The target is a DUF86 domain-containing protein from the Patescibacteria group, possibly a single domain of it. The site is a mostly helical surface that mixes hydrophobic and charged side chains, and the binder is a nanobody.

Target: MKKDVFVFFEHILDSIEKVEQYLAGKKKDEFVSSDILQDALVRRLEIIGEATRNIPESARIRYPNVPWQDISDMRNKLIHEYFIVDLDVVWNVIETDLPVLKRQILEILRAERTT

Starting nanobody: QVQLVESGGGLVQAGGSLRLSCVVSGSDFDYLYLGWYRQAPGKQRELVAAIPGLFATEYVDSVKGRFTISKDNAKKTVYLQMNSLKPEDTADYFCNLGKTRRSEESVWGQGTQVTVSS

In silico complex, binder last:
């Protein structure tokens, strides 16, 4: 795998880690009451989607268990048609999807180092 | 009016396979929580498999490695692939969809019966 592709995996990982840092020690109620935190987290999820869109098909084929399209389209699930952020969806993605994605990205980076 | 139509149940010998389908009609397929539950005679309904967000998956321990939940957004369908079936898997299987696991707007299907003979 070319070094250029590793940059996109590292951007995804960096953004997940930033989400973890921003939320360290915070509960959902704090997230719901903080416009700044909401904006920061939504932006990080958008960066993850954009970085994923830049991953070439050749890499996607090697790791078919990663839901590349769902990750790329994530923004469409976070924002209602009237441009309202769905805070329950954002929180759910952070709690349930990001830990899985993090493990998948770490496994990809480890596997590509050994080949 | 949102409706869920489950299919794919039936009678199968132990060791066999079935694929359950849950087709959504009457709304966009914008649910984040997608789940399969089962209820055996005389027992409480239990979670079998779920996609509680965009892509993470959850399984009850007794089906790990044998069952696979998946979705097809274009067909508005949730699947449960059941391999290496055991008599203990005999139950009514129900599809449940919602915005989140705790969503008050969740929808249940009517169920499909799976019977595994020894």
């Amino acid at each position: 795998m070319k070094k250029d592709v590793f940059v996109f995996f590292e951007h995804i990982l960096d953004s997940i880690e930033k989400v973890e840092q921003y939320l360290a020690g915070k509960k959902k109620d704090e997230f719901v009451s903080s416009d700044i935190l909401q904006d920061a987290l939504v932006r990080r999820l958008e960066i993850i989607g954009e970085a994923t869109r830049n991953i070439p098909e050749s890499a996607r084929i090697r790791y078919p268990n990663v839901p590349w399209q769902d990750i790329s389209d994530m923004r469409n699930k976070l924002i209602h048609e009237y441009f309202i952020v769905d805070l329950d969806v954002v929180w759910n993605v952070i709690e349930t999807d990001l830990p899985v994605l993090k493990r998948q990205i770490l496994e990809i980076l480890r596997a590509e180092r050994t080949t | 009016q949102v409706q869920l139509v489950e299919s794919g149940g039936g009678l199968v010998q132990a060791g066999g396979s079935l694929r359950l389908s849950c087709v959504v009609s009457g709304s966009d397929f914008d649910y984040l929580y997608l789940g399969w539950y089962r209820q055996a005679p005389g027992k409480q309904r239990e979670l079998v498999a779920a996609i509680p967000g965009l892509f993470a998956t959850e399984y009850v321990d007794s089906v790990k490695g044998r069952f696979t939940i998946s979705k097809d957004n274009a067909k508005k369908t949730v699947y449960l692939q059941m391999n290496s079936l055991k008599p203990e898997d005999t139950a009514d299987y129900f599809c449940n969809l919602g915005k989140t696991r705790r969503s008050e707007e969740s929808v249940w299907g009517q169920g499909t019966q799976v019977t595994v003979s020894s």

All structures and binding effects here are computed, not measured, and may be mistaken. Numbering runs sequentially along each chain rather than following an antibody scheme. Each candidate edits the parent, meaning the best nanobody so far.

## Candidate 1: position 52

The edit is P52→I in CDR2, where proline packs against target T96 and makes a backbone hydrogen bond to target N92. Here the edit raises predicted binding sharply, and this becomes the parent.

Isoleucine keeps both contacts, while binder L32, T100 and R101 now also reach N92. Removing proline's backbone constraint may let the loops settle closer to the helix.

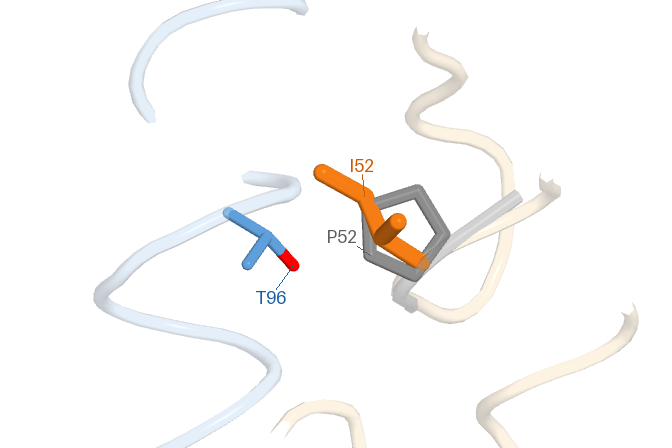
P52→I beside target T96, with the old side chain gray, the new one orange and target residues blue. The close-ups each come from a single predicted structure, whose polar contacts are dashed; only those that persist from model to model count as bonds in the text.

## Candidate 2: position 55

F55→I replaces a CDR2 ring that lies against target P67, I71, D97, V100 and L101. Here is the call: binding is far down, so the parent stays.

Isoleucine touches the same residues, though binder A56 stops packing on D97. A smaller, branched side chain probably fills this broad hydrophobic patch less well.

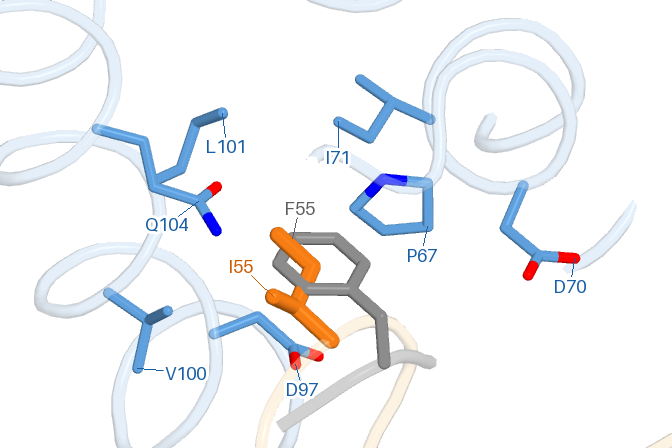
F55→I with target P67, I71, D97, V100 and L101.

## Candidate 3: positions 100 and 102

T100→R and R102→N are both in CDR3. The threonine touches target D88, V89 and N92, and the arginine forms a salt bridge with target E95. Here's what the pair does in the model: it lowers affinity greatly, and is dropped.

Binder R100 bridges to target D86 and D88, but N102 finds no steady partner. Binder K99 loses its bridge to D86, and R101 its backbone bond to N92. The new charge may simply displace useful interactions.

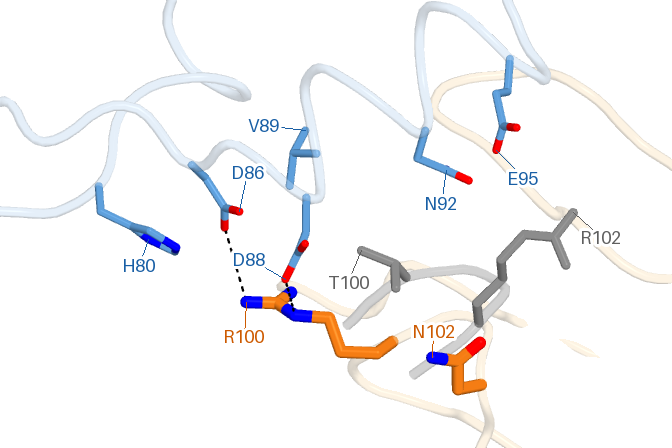
T100→R and R102→N with target D86, D88, V89, N92 and E95.

## Candidate 4: position 52

I52→F changes the residue holding target N92 and T96. There is reason to expect that it makes binding much weaker, so isoleucine stays.

No reliable bound structure emerges. The ring may be too bulky for a spot that accommodates proline and isoleucine.

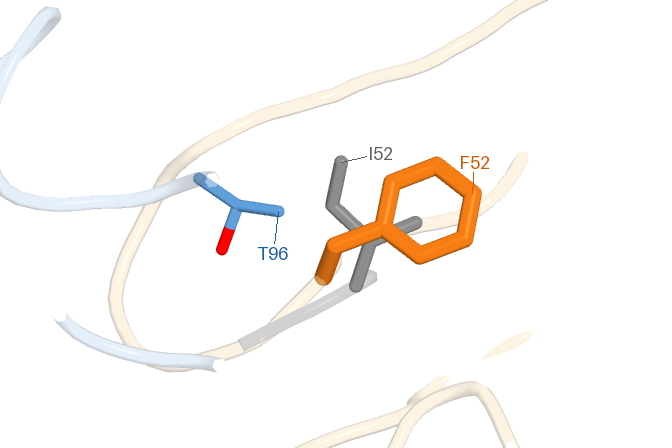
I52→F beside target T96.

## Candidate 5: positions 30, 99 and 102

This combines D30→S, K99→P and R102→W. D30, in CDR1, grazes target K77, while K99 and R102 pair with target D86 and E95. Within the binder, these changes greatly decrease predicted affinity, and are discarded.

Serine still grazes K77, proline makes no lasting contact, and tryptophan lies against N92 and E95. Both salt bridges go, as does binder R101's bond to N92. Lost charge pairing or a proline-distorted CDR3 could be responsible.

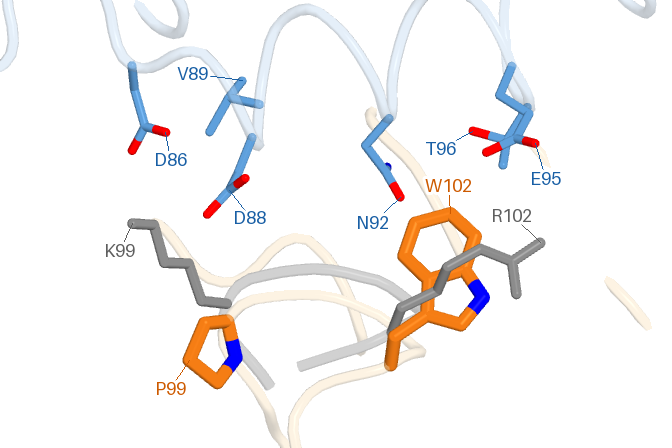
R102→W and K99→P with target D86, D88, N92 and E95.

## Candidate 6: positions 29, 53 and 55

The edits are F29→L, G53→A and F55→W. F29 brushes target K77, G53 skims target N92, T96 and D97, and F55 covers the hydrophobic patch. Owing to these edits, the modelled complex weakens, and the parent stands.

Leucine loses touch and alanine remains marginal. Tryptophan adds target D70, M74 and a hydrogen bond to D97's backbone, but binder L32 and T100 lose packing. The cost cannot be assigned to one edit.

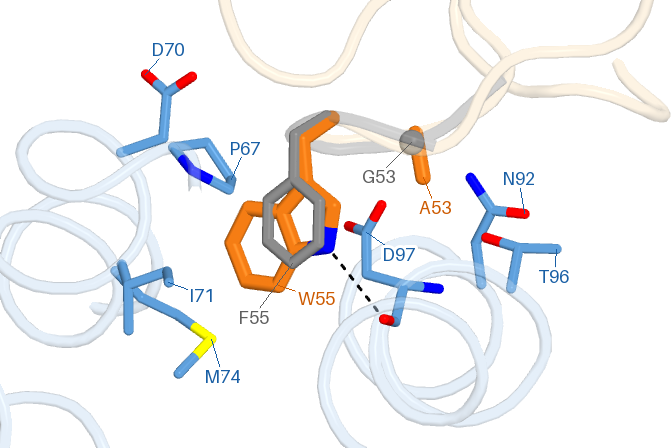
F55→W and G53→A with target P67, D70, I71, M74, N92 and D97.

## Candidate 7: position 53

G53→Y puts a large ring where glycine only skims target N92, T96 and D97. Here the edit lowers predicted binding steeply, so glycine stays.

Tyrosine packs against target V89 and V93, but the nanobody shifts and its I52 loses both N92 and T96. The ring seems to wedge the loop out of place.

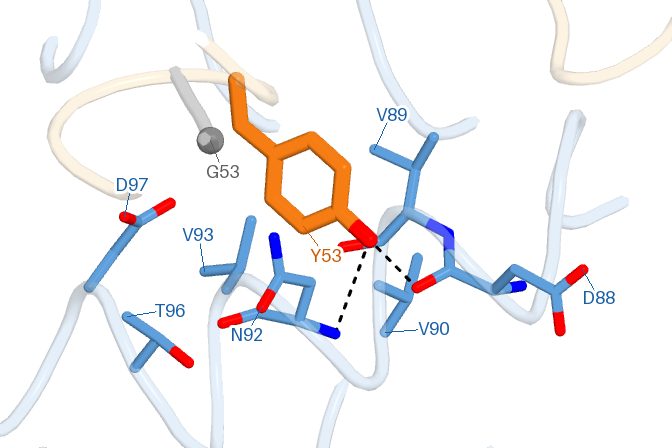
G53→Y with target V89, N92, V93, T96 and D97.

## Candidate 8: positions 54 and 56

Next come L54→I and A56→R. The leucine touches target M74, K77, V93 and D97, the alanine touches T96 and D97, and both backbones hydrogen-bond to D97. The call for this pair is that binding is far down, and neither is kept.

The model cannot place this binder with confidence. Either branching near the backbone or arginine's bulk might disrupt the fit around D97.

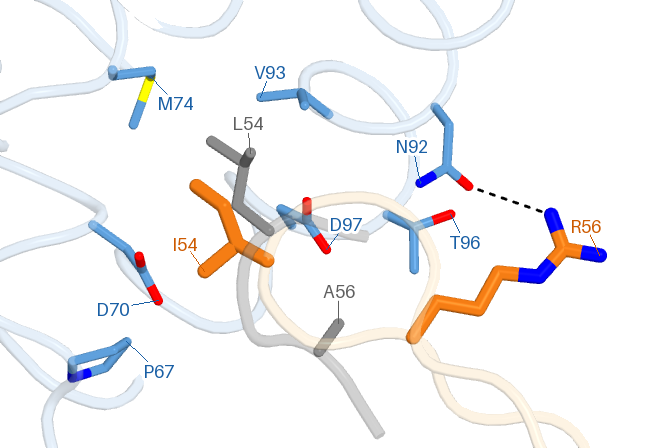
L54→I and A56→R with target M74, V93, T96 and D97.

## Candidate 9: positions 32 and 99

L32→F changes a CDR1 residue touching target V89 and N92, and K99→R changes the partner of target D86. Together they raise computed affinity, giving a new parent.

Phenylalanine keeps V89 but not N92. Arginine preserves the salt bridge and adds packing on V89. Better coverage of that valine is a plausible reason, though neither edit is tested alone.

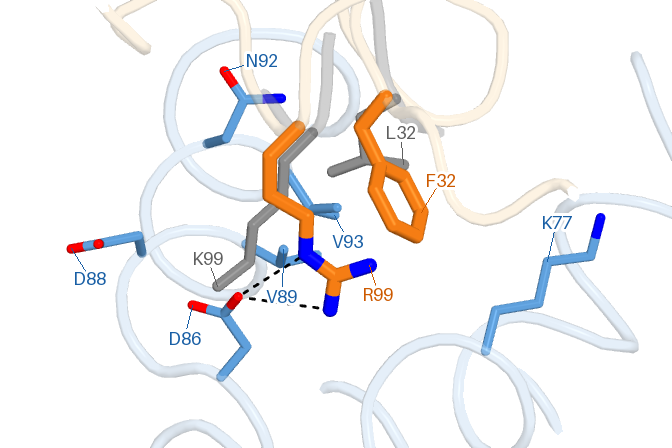
L32→F and K99→R with target D86, V89 and N92.

## Candidate 10: positions 53 and 56

G53→N and A56→V enlarge two small residues, the first skimming target N92, T96 and D97, the second resting on T96 and D97. Expect them to make binding much weaker; the parent is unchanged.

Asparagine packs on N92 and hydrogen-bonds to D97, and valine reaches target V100. However, position 56 loses its backbone bond to D97, and binder I52 lets go of N92 and T96. Crowding is the likely cause.

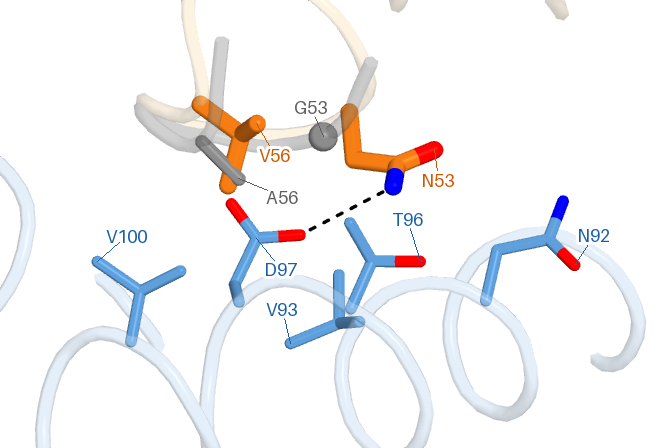
A56→V and G53→N with target N92, T96, D97 and V100.

## Candidate 11: positions 55, 98 and 102

Here we have F55→W, G98→K and R102→W. F55 sits on the hydrophobic patch, G98 in CDR3 has no steady contact, and R102 pairs with target E95. These changes increase the binder's predicted affinity, and all carry forward.

W55 again adds target D70, M74 and the bond to D97's backbone. K98 stays out of contact, and W102 packs on target D88, W91 and N92. Binder R101 takes over the E95 bridge and hydrogen-bonds to N92. Both tryptophans appeared in losing candidates, so context evidently matters.

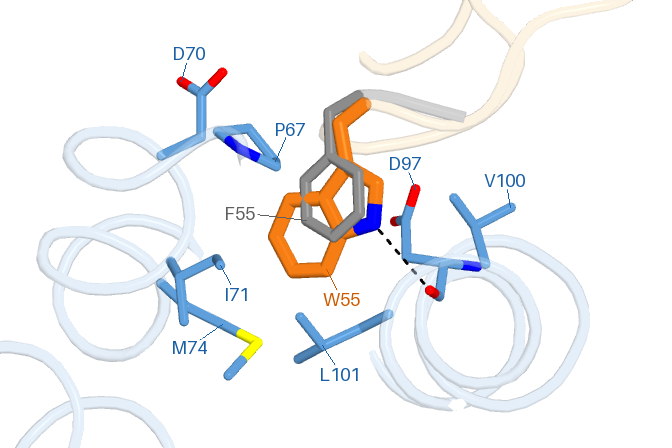
F55→W with target P67, D70, I71, M74, D97, V100 and L101.

## Candidate 12: position 53

G53→A, now alone, adds a methyl group where glycine skims target N92, T96 and D97. With it, the modelled complex stays about as strong, and the parent is retained.

Alanine packs against N92 and V93, while binder W102 loses target W91. There appears to be room for a methyl, but no net benefit.

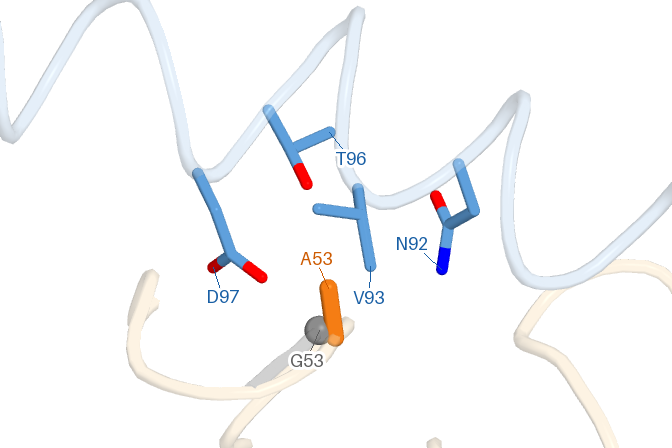
G53→A with target N92, V93, T96 and D97.

## Candidate 13: position 54

L54→V shortens the side chain lying against target M74, K77, V93 and D97. Here the edit lowers predicted binding, so leucine stays.

Valine keeps the backbone bond to D97 but packs only on target D70, and CDR3 loses some contact too. Leucine's reach probably matters.

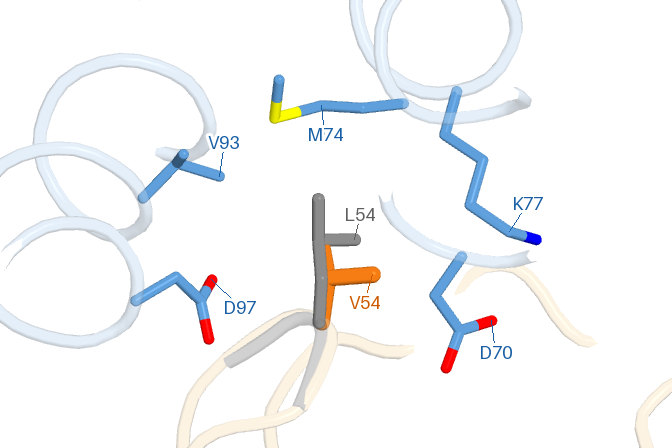
L54→V with target D70, M74, K77, V93 and D97.

## Candidate 14: position 102

W102→F shrinks the ring touching target D88, W91 and N92. The prediction is that binding is flat, so the parent stays.

Phenylalanine only brushes N92 and E95, suggesting that tryptophan's packing here contributes little.

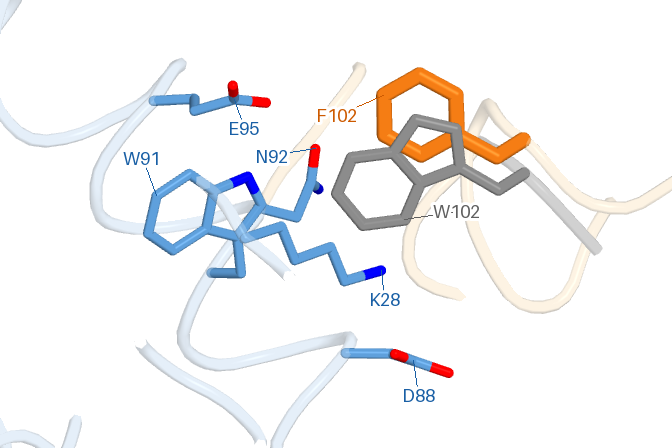
W102→F with target D88, W91, N92 and E95.

## Candidate 15: positions 55, 56 and 102

This one makes W55→V, A56→N and W102→T. The old residues contact, respectively, the target's hydrophobic patch, its T96 and D97, and its D88, W91 and N92. In the model, the set lowers affinity drastically and is rejected.

No dependable complex is found. Losing the ring at 55 is a suspect, given candidate 2, but the other edits may contribute.

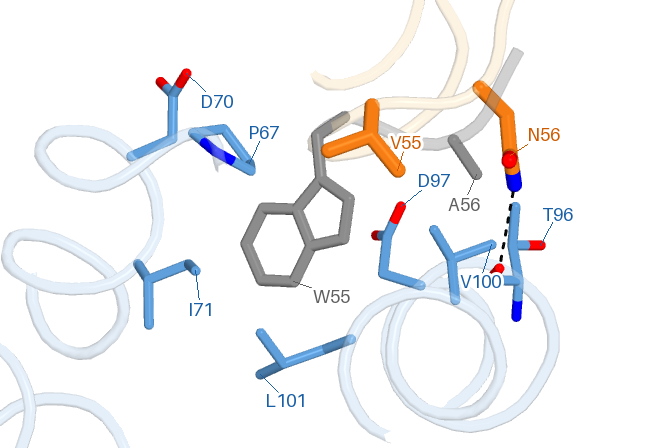
W55→V and A56→N with target P67, I71, T96, D97 and V100.

## Candidate 16: position 102

W102→N puts a small polar residue in place of the ring on target D88, W91 and N92. There is reason to expect that binding is neither stronger nor weaker, and the parent remains.

Asparagine just grazes E95. Binder R101 loses its bonds to N92 and E95, while T100 regains N92. This end of CDR3 seems able to trade contacts at little cost.

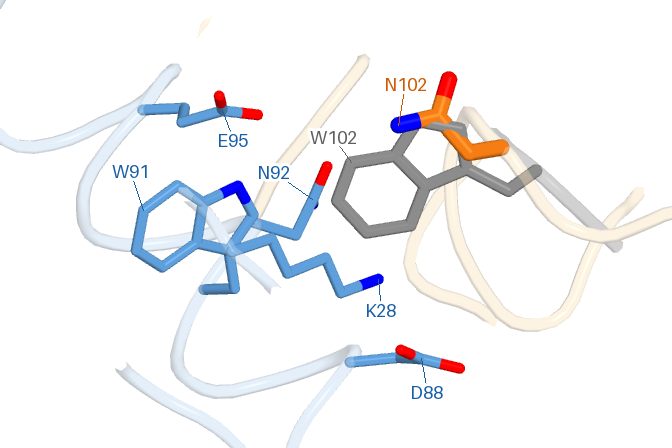
W102→N with target D88, W91, N92 and E95.

## The best design and what the target wants

Candidate 11 is the best overall, carrying L32→F, P52→I, F55→W, G98→K, K99→R and R102→W. Its modelled interface is confident, and it is predicted to bind far better than the start.

Final nanobody: QVQLVESGGGLVQAGGSLRLSCVVSGSDFDYFYLGWYRQAPGKQRELVAAIIGLWATEYVDSVKGRFTISKDNAKKTVYLQMNSLKPEDTADYFCNLKRTRWSEESVWGQGTQVTVSS

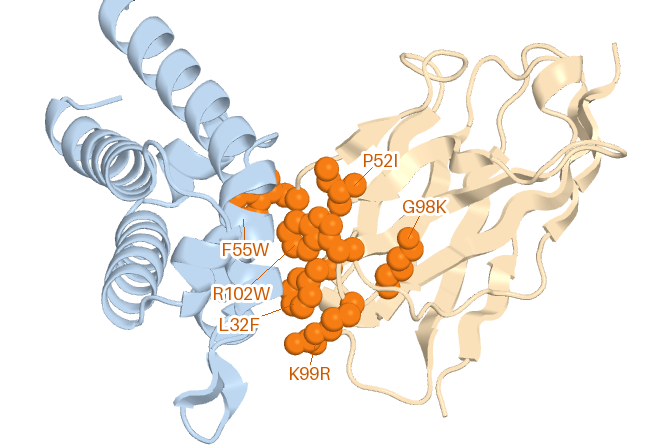
The final complex, with the target pale blue, the binder pale orange and side chains that differ from the start as orange spheres.

The predictions favor a closely fitted CDR2: isoleucine at 52 against target T96, glycine or alanine at 53, leucine at 54 reaching target M74 and V93, and an aromatic at 55 over target P67, I71, V100 and L101. Alanine at 56 completes a run of backbone hydrogen bonds to target D97.

Around that core, they favor F32 and a positive R99, as a pair, covering target V89 and D86. Framework K71 and N73 hold target D70 in both the starting and final models, but are untested. Position 102 tolerates tryptophan, phenylalanine or asparagine in the final background.

Avoid aromatic bulk at 52 or 53 and smaller branched residues at 54 or 55. Larger residues at 56, proline at 99 and arginine at 100 also look risky, although each is tried only in combination. New contacts tend not to pay when they dislodge the binder from target N92, T96 and D97.